# Substitutions in a nanobody designed against ribosomal protein uL6

Target, bacterial large ribosomal subunit protein uL6: MSRIGKLPIKLPKDVAVKLKGSDVSIKGKKGELHYTINPGITVKQEEETLVVERSNDSREQKSLHGLTRALLQNMVTGVTEGYTKTLQVIGTGFTAETVGPWLRLNLGYAHDILMEVPEGLEVTATAVSRREQGRLGVQAVIKVTGIDKEDVGKFAAEIRRCRLPENYKGKGIRYEGEYVRIKPGKAGATA

Starting nanobody (VHH), numbered sequentially: QVQLQESGGGLVQAGGSLRLSCAASGQTDSIELMGWFRQAPGKEREFVALIDGDKNRTYYADSVQGRFTISRDNAETTVYLQMNSLKPEDTAVYYCAAYIMINDNFWTFIKYWGQGTQVTVSS

A model of the two together, with the target as the first chain:
């Protein structure tokens, strides 16, 4: 039973919630997401809110309670506003483009990388004109968009892993706003 | 090593049709994807159509959806591009492309290009 139904999740008026046993469906203008509630956790709709309750105060139940509330909040946000991760491709000659259902990357290797865009995600890749490349020399911008926060984050991380930023010239793929430490100009003379 | 040979280009009036062919030769067993790109004078090469050989799935650029059809010969590594309802803005050099997987990472490919075939659509 709940001791504390603490922070209710506010439901926008264009969001519909369906509760059936332990199954939750949340539908908004951008789509619909589903989640199965863990044992011991209860979700109730009270007017324009969702309230998440736990069956006891064990450490496991407290952890599940917080996780469930966070996930349901992410679902509400996802089906209304959506999630976007923006990546910057840095390195002379590097390119990114979409080709059918694939993201094509040329990252200075002897070969291309093609990544199939997962169902439910949308990816755009835009070349950056020389005048707009800025101090970083951003060659292309990749945006990953979707309603499922975890899916967006996972795919964005896979893209970045294709070529992690280096500390010499900062070449690679980074998140927009990501700090990348660049070693100050080296003397380089060791002998 | 893969060679690609396009054929079927030419001059056609707006509203007309052309059929492009691309024959692949050499080490074709590893070809995963084949398709068509095009490049108009002074523009970047752009995607037109792609076919996924294993699943026979087809993909098209928005600008050609419903007018162009990509297909392949069941017995050979030849792809076709049937171009209907052609417009002057379809004028370009059309390039065949093939993607060859180079290792067990299914996302790592070498892309091969053909020499291109000119398509000109007069108004």
């Amino acid at each position: 039973m709940s001791r504390i139904g603490k922070l209710p999740i506010k439901l926008p008026k264009d969001v519909a919630v369906k509760l059936k046993g332990s199954d939750v469906s949340i539908k908004g203008k951008k789509g619909e997401l589903h989640y199965t509630i863990n044992p011991g956790i209860t979700v109730k709709q009270e007017e324009e809110t969702l309230v998440v309750e736990r069956s006891n105060d064990s450490r496991e139940q407290k952890s599940l309670h917080g996780l469930t509330r966070a996930l349901l909040q992410n679902m509400v946000t996802g089906v209304t506003e959506g999630y976007t991760k923006t990546l910057q491709v840095i390195g002379t000659g590097f390119t990114a483009e979409t080709v059918g259902p694939w993201l094509r990357l040329n990252l200075g290797y002897a070969h291309d990388i093609l990544m199939e865009v997962p169902e439910g995600l949308e990816v755009t890749a835009t070349a950056v004109s020389r005048r707009e490349q800025g101090r970083l020399g951003v060659q292309a911008v990749i945006k990953v968009t979707g309603i499922d926060k975890e899916d967006v984050g996972k795919f964005a991380a896979e893209i970045r892993r294709c070529r992690l930023p280096e500390n010499y010239k900062g070449k690679g793929i980074r998140y927009e706003g990501e700090y990348v430490r660049i070693k100050p100009g080296k003397a380089g003379a060791t002998a | 090593q893969v060679q690609l040979q396009e054929s079927g280009g030419g001059l056609v009036q707006a509203g007309g049709s052309l059929r492009l062919s691309c024959a692949a030769s050499g080490q074709t067993d590893s070809i995963e994807l084949m398709g068509w790109f095009r490049q108009a004078p002074g523009k970047e090469r752009e995607f037109v159509a792609l076919i996924d050989g294993d699943k026979n799935r087809t993909y098209y650029a928005d600008s050609v959806q419903g007018r162009f059809t990509i297909s392949r010969d069941n017995a050979e590594t030849t792809v076709y591009l049937q171009m209907n309802s052609l417009k002057p803005e379809d004028t370009a050099v059309y390039y065949c492309a093939a993607y060859i997987m180079i290792n067990d990472n299914f996302w790592t490919f070498i892309k091969y290009w053909g020499q291109g075939t000119q398509v000109t659509v007069s108004s």

The site comprised target strands and loops. The binder's CDR3 ran along target His111 to Met115, while its CDR1, CDR2 and framework met target Val99 to Trp102 and Glu116. All structures and changes in binding were computed, not measured. Each variant was compared with the working design, the best obtained up to that point.

## 1. D52N

The prediction for D52N was weaker binding. Binder Asp52, in CDR2, had no stable target contact, and the variant could not be placed reliably. The contacts did not explain the cost of removing this charge.

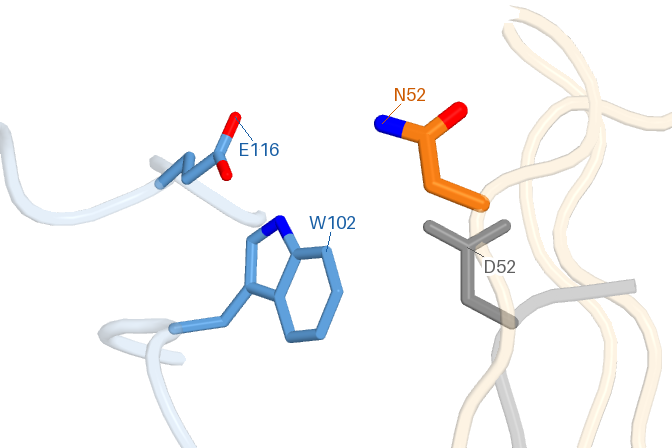
D52N near target Trp102 and Glu116, with the old side chain gray, the new one orange and target residues blue. Each close-up shows one of several predicted models, with close polar atoms joined by dashes; the text counts only contacts that most of the models share.

## 2. I110H

When I110H was introduced, the modelled complex was much weaker. Binder Ile110, in CDR3, had only grazed target His111. The more polar histidine gave no dependable binding geometry, leaving the cause unclear.

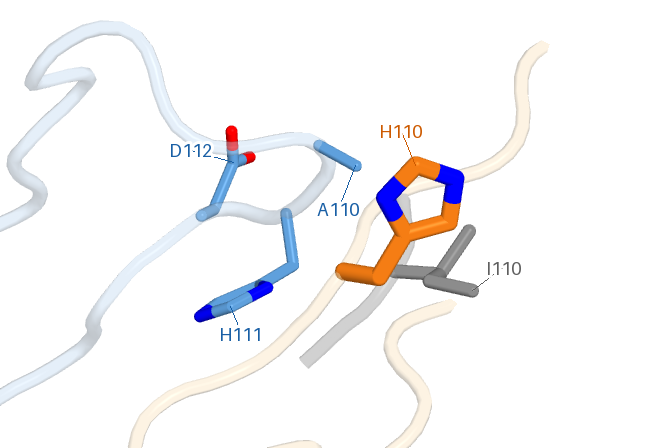
I110H laid onto the earlier pose, with target Ala110, His111 and Asp112.

## 3. F109M and I110H

With F109M and I110H, the binder's predicted hold loosened sharply. Binder Phe109, in CDR3, had rested on target Leu114 and formed a backbone hydrogen bond with target Asp112. The variant's placement was uncertain, and since I110H alone had fared similarly, little could be concluded about methionine.

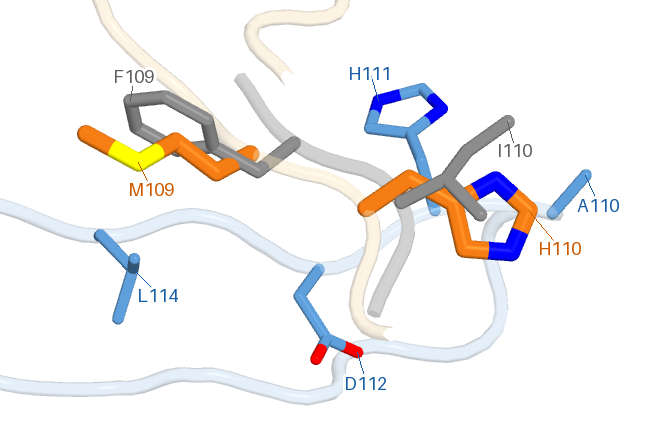
F109M and I110H laid onto the earlier pose, with target His111, Asp112 and Leu114.

## 4. L33M

For L33M, computed binding went down. Binder Leu33, in CDR1, had lain against target Trp102. A longer, more flexible side chain may have fitted that ring less well, although no reliable pose emerged to show it.

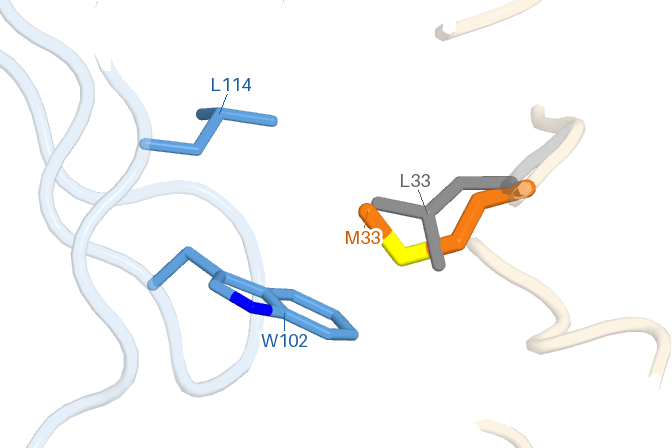
L33M laid onto the earlier pose, with target Trp102 and Leu114.

## 5. Y99F and F109S

When Y99F and F109S were introduced, the predicted complex was about as tight as before. In CDR3, binder Phe99 kept the tyrosine's contact with target Leu114, whereas binder Ser109 gave up its predecessor's packing and backbone bond. Binder Thr108 also left target His111. New contacts, from binder Phe37 to target Arg104 and binder Phe106 to target Phe155, may have compensated.

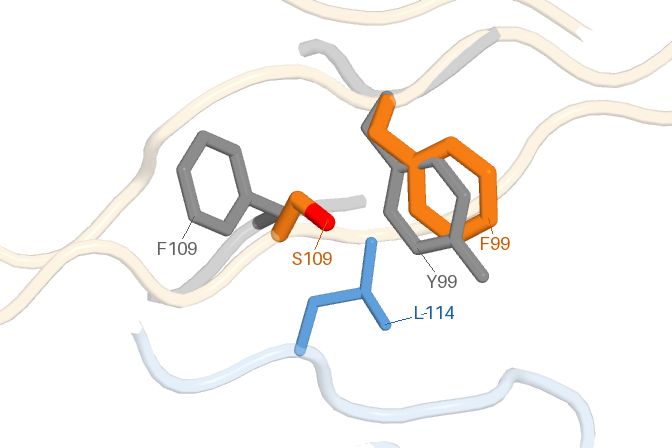
Y99F and F109S near target Leu114, with the old binder laid onto the new pose.

## 6. K111G

With K111G, the modelled hold on the target tightened greatly, and this variant became the working design. Binder Lys111, in CDR3, had sat near the like-charged target Arg104. Glycine removed that charge and formed a backbone hydrogen bond with target Asp112.

The binder also shifted, moving its backbone pairing two residues along the target: binder Phe109 now bonded to Leu114, and binder Trp107 to Glu116. Binder Tyr99 gained a hydrogen bond to target Asp112, and binder Phe37 met target Arg104. Relief of repulsion and a closer backbone approach probably outweighed the losses, which included the salt bridge from binder Arg57 to target Glu116.

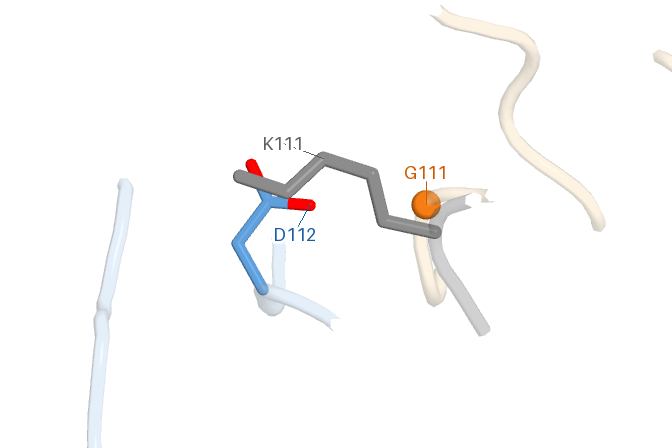
K111G at target Asp112, with the old binder laid onto the new pose.

## 7. W107T

Predicted binding for W107T was flat. Binder Thr107 retained both the packing and the backbone hydrogen bond that tryptophan had made with target Glu116, suggesting that the large ring contributed little.

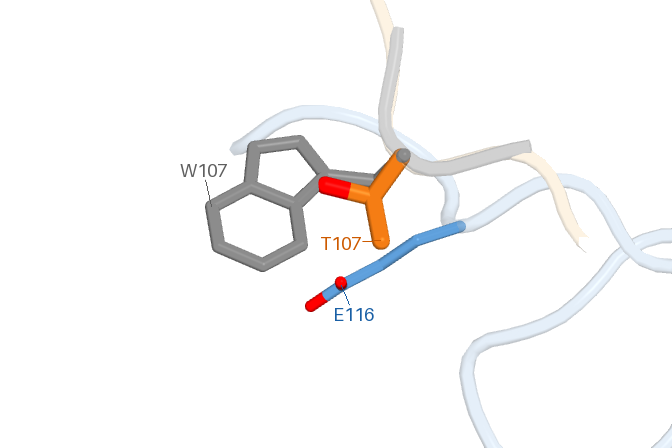
W107T beside target Glu116.

## 8. F109Q and I110L

When F109Q and I110L were introduced, the computed complex was weaker. Binder Gln109 kept the backbone bond to target Leu114 but lost the packing against it, plausibly because a polar amide suits leucine poorly. Binder Leu110 still contacted target His111, now joined by binder Tyr112, while binder Thr108 left target Met115. Neither substitution was tested alone.

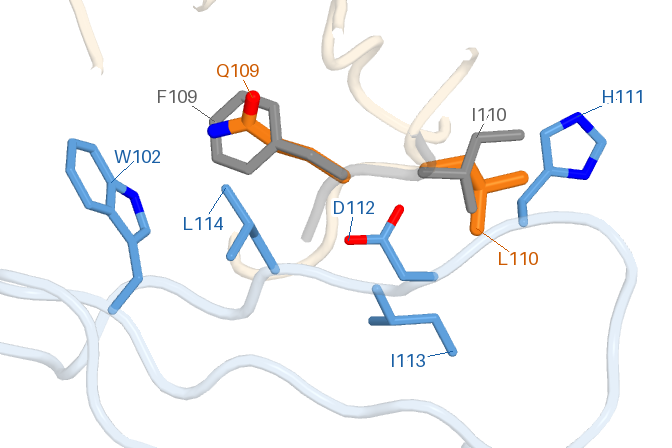
F109Q and I110L with target Trp102, His111 and Leu114.

## 9. I110H

With I110H on the K111G background, the predicted hold was essentially unchanged. Binder His110 lay against target His111, as isoleucine had, and added a hydrogen bond, which perhaps only repaid the cost of shedding water. The substitution's earlier penalty thus appeared to depend on its background.

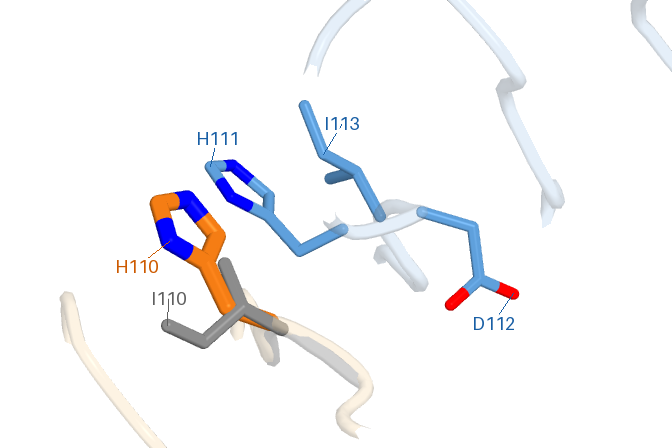
I110H with target His111, Asp112 and Ile113.

## 10. I110F and G111Q

The prediction for I110F with G111Q was a steep fall in binding. Binder Phe110 maintained contact with target His111. Binder Gln111 pressed against target Asp112 without glycine's backbone bond, and binder Tyr99 lost its hydrogen bond to that aspartate. Binder contacts with target Met115 and Glu158 also disappeared. Crowding at binder position 111 was a likely cause, though the phenylalanine could have contributed.

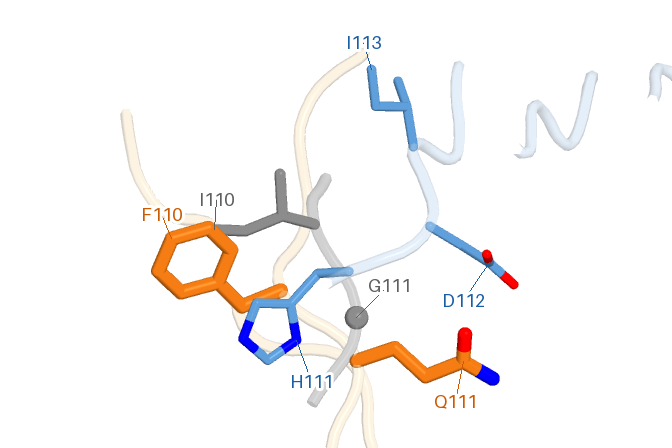
I110F and G111Q with target His111, Asp112 and Ile113.

## 11. Y99F and G111L

When Y99F and G111L were introduced, the modelled complex was far weaker. Lacking a hydroxyl, binder Phe99 lost its hold on target Asp112 and touched only target Leu114. Binder Leu111 kept the backbone bond but set a nonpolar side chain against the charged aspartate, from which binder Trp113 lost contact. Either substitution could have been responsible.

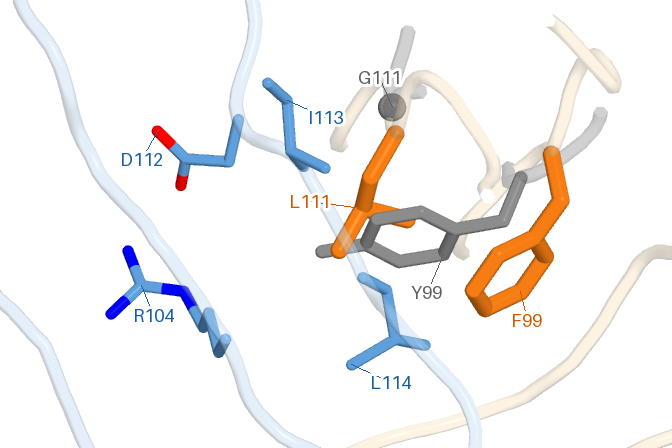
Y99F and G111L with target Arg104, Asp112 and Leu114.

## 12. K55H

With K55H, the computed hold stayed about the same. Neither lysine nor histidine at this CDR2 position engaged the target consistently, so there was apparently little to gain or lose.

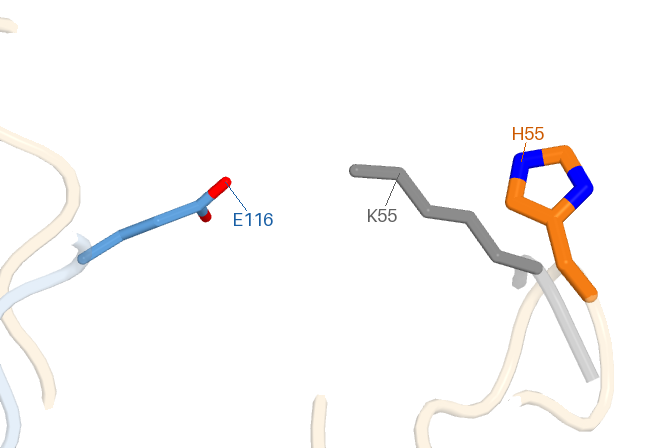
K55H shown with target Glu116.

## 13. L33V and F109M

For L33V with F109M, predicted binding went up, and the variant became the working design. The shorter binder Val33 still contacted target Trp102. Binder Met109 kept its packing and backbone bond with target Leu114 and also reached Trp102, as did binder Asp52. The backbone bond to target Glu116 passed from binder Trp107 to Phe106, and binder Asn105 met target Glu158. A smaller residue and a flexible one may together have fitted the tryptophan better, but their effects were not separated.

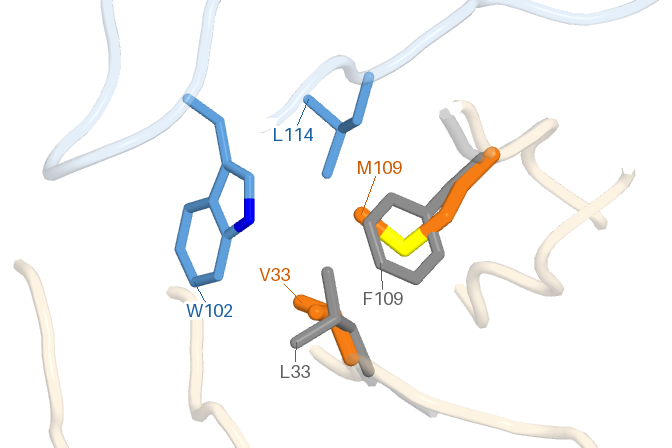
L33V and F109M with target Trp102 and Leu114.

## 14. I110V and G111K

When I110V and G111K were introduced, the predicted complex was much weaker. Binder Val110 still lay against target His111. Binder Lys111 formed a salt bridge with target Asp112, but lost the backbone bond and again stood near target Arg104. Binder Met109 left target Trp102, and binder Trp113 left target Asp112. Given variant 6, the lysine was the likelier cause, despite its salt bridge.

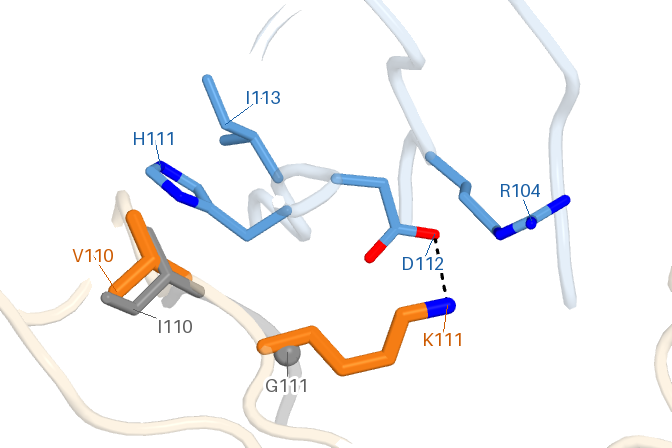
I110V and G111K with target Arg104, His111 and Asp112.

## 15. I110H

With I110H added to the new working design, the modelled hold hardly changed. As in variant 9, binder His110 preserved the packing on target His111 and gained a hydrogen bond to it, without evident benefit.

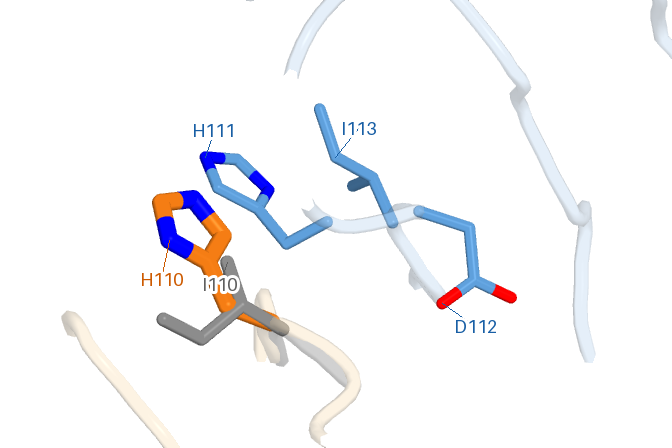
I110H with target His111, Asp112 and Ile113.

## 16. I31L and W107T

Computed binding for I31L with W107T was level. Binder position 31, in CDR1, had no lasting target contact with either residue, and position 107 only brushed target Leu114 to Glu116. Binder Val33 reached target Leu114 and binder Arg57 regained its salt bridge with target Glu116. These gains may have offset the loss of the binder's Asn105 contact, Phe106 backbone bond and Met109 packing on target Trp102.

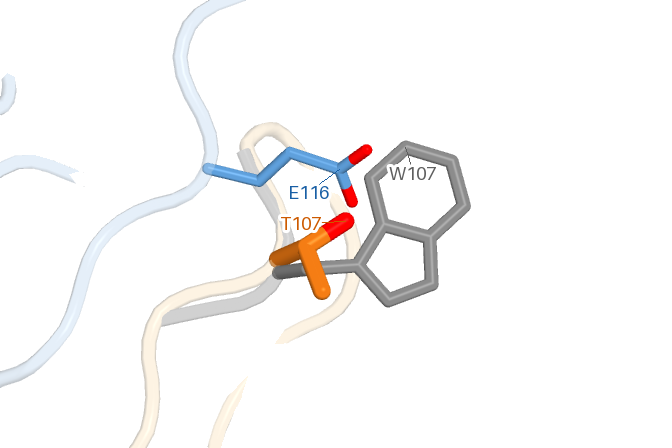
W107T beside target Glu116.

## Final design and interface preferences

Variant 13, carrying L33V, F109M and K111G, was the best overall, with a confidently modelled interface and much stronger predicted binding than the starting nanobody.

Final sequence: QVQLQESGGGLVQAGGSLRLSCAASGQTDSIEVMGWFRQAPGKEREFVALIDGDKNRTYYADSVQGRFTISRDNAETTVYLQMNSLKPEDTAVYYCAAYIMINDNFWTMIGYWGQGTQVTVSS

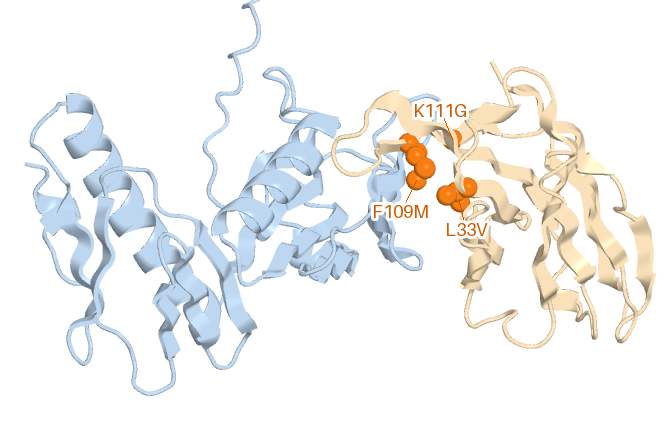
The final complex, with the target pale blue, the binder pale orange and the substituted side chains as orange spheres.

The predictions favored a CDR3 backbone paired closely with the target, binder residues 111, 109 and 106 bonding to target Asp112, Leu114 and Glu116, respectively. Glycine at binder position 111 was the clearest preference. Every variant that replaced it was predicted to bind far more weakly, although each carried a second substitution. Bulk there, and positive charge near target Arg104, appeared best avoided, as did removing the hydrogen bonds from binder Tyr99 and Trp113 to target Asp112.

Around target Trp102 and Leu114, the models favored nonpolar packing, with compact Val33 and flexible Met109 supported by binder Leu50 and Tyr59. Variants with Met33, Gln109 or Asn52 fared worse. Binder aromatics completed the interface: Phe37 on target Arg104, Phe47 on target Val99, and Phe106 on target Pro118 and the helix bearing Lys154, Phe155 and Glu158. Binder positions 31, 55 and 107 tolerated the substitutions tried, while position 110 accepted histidine as well as isoleucine only once Gly111 was present.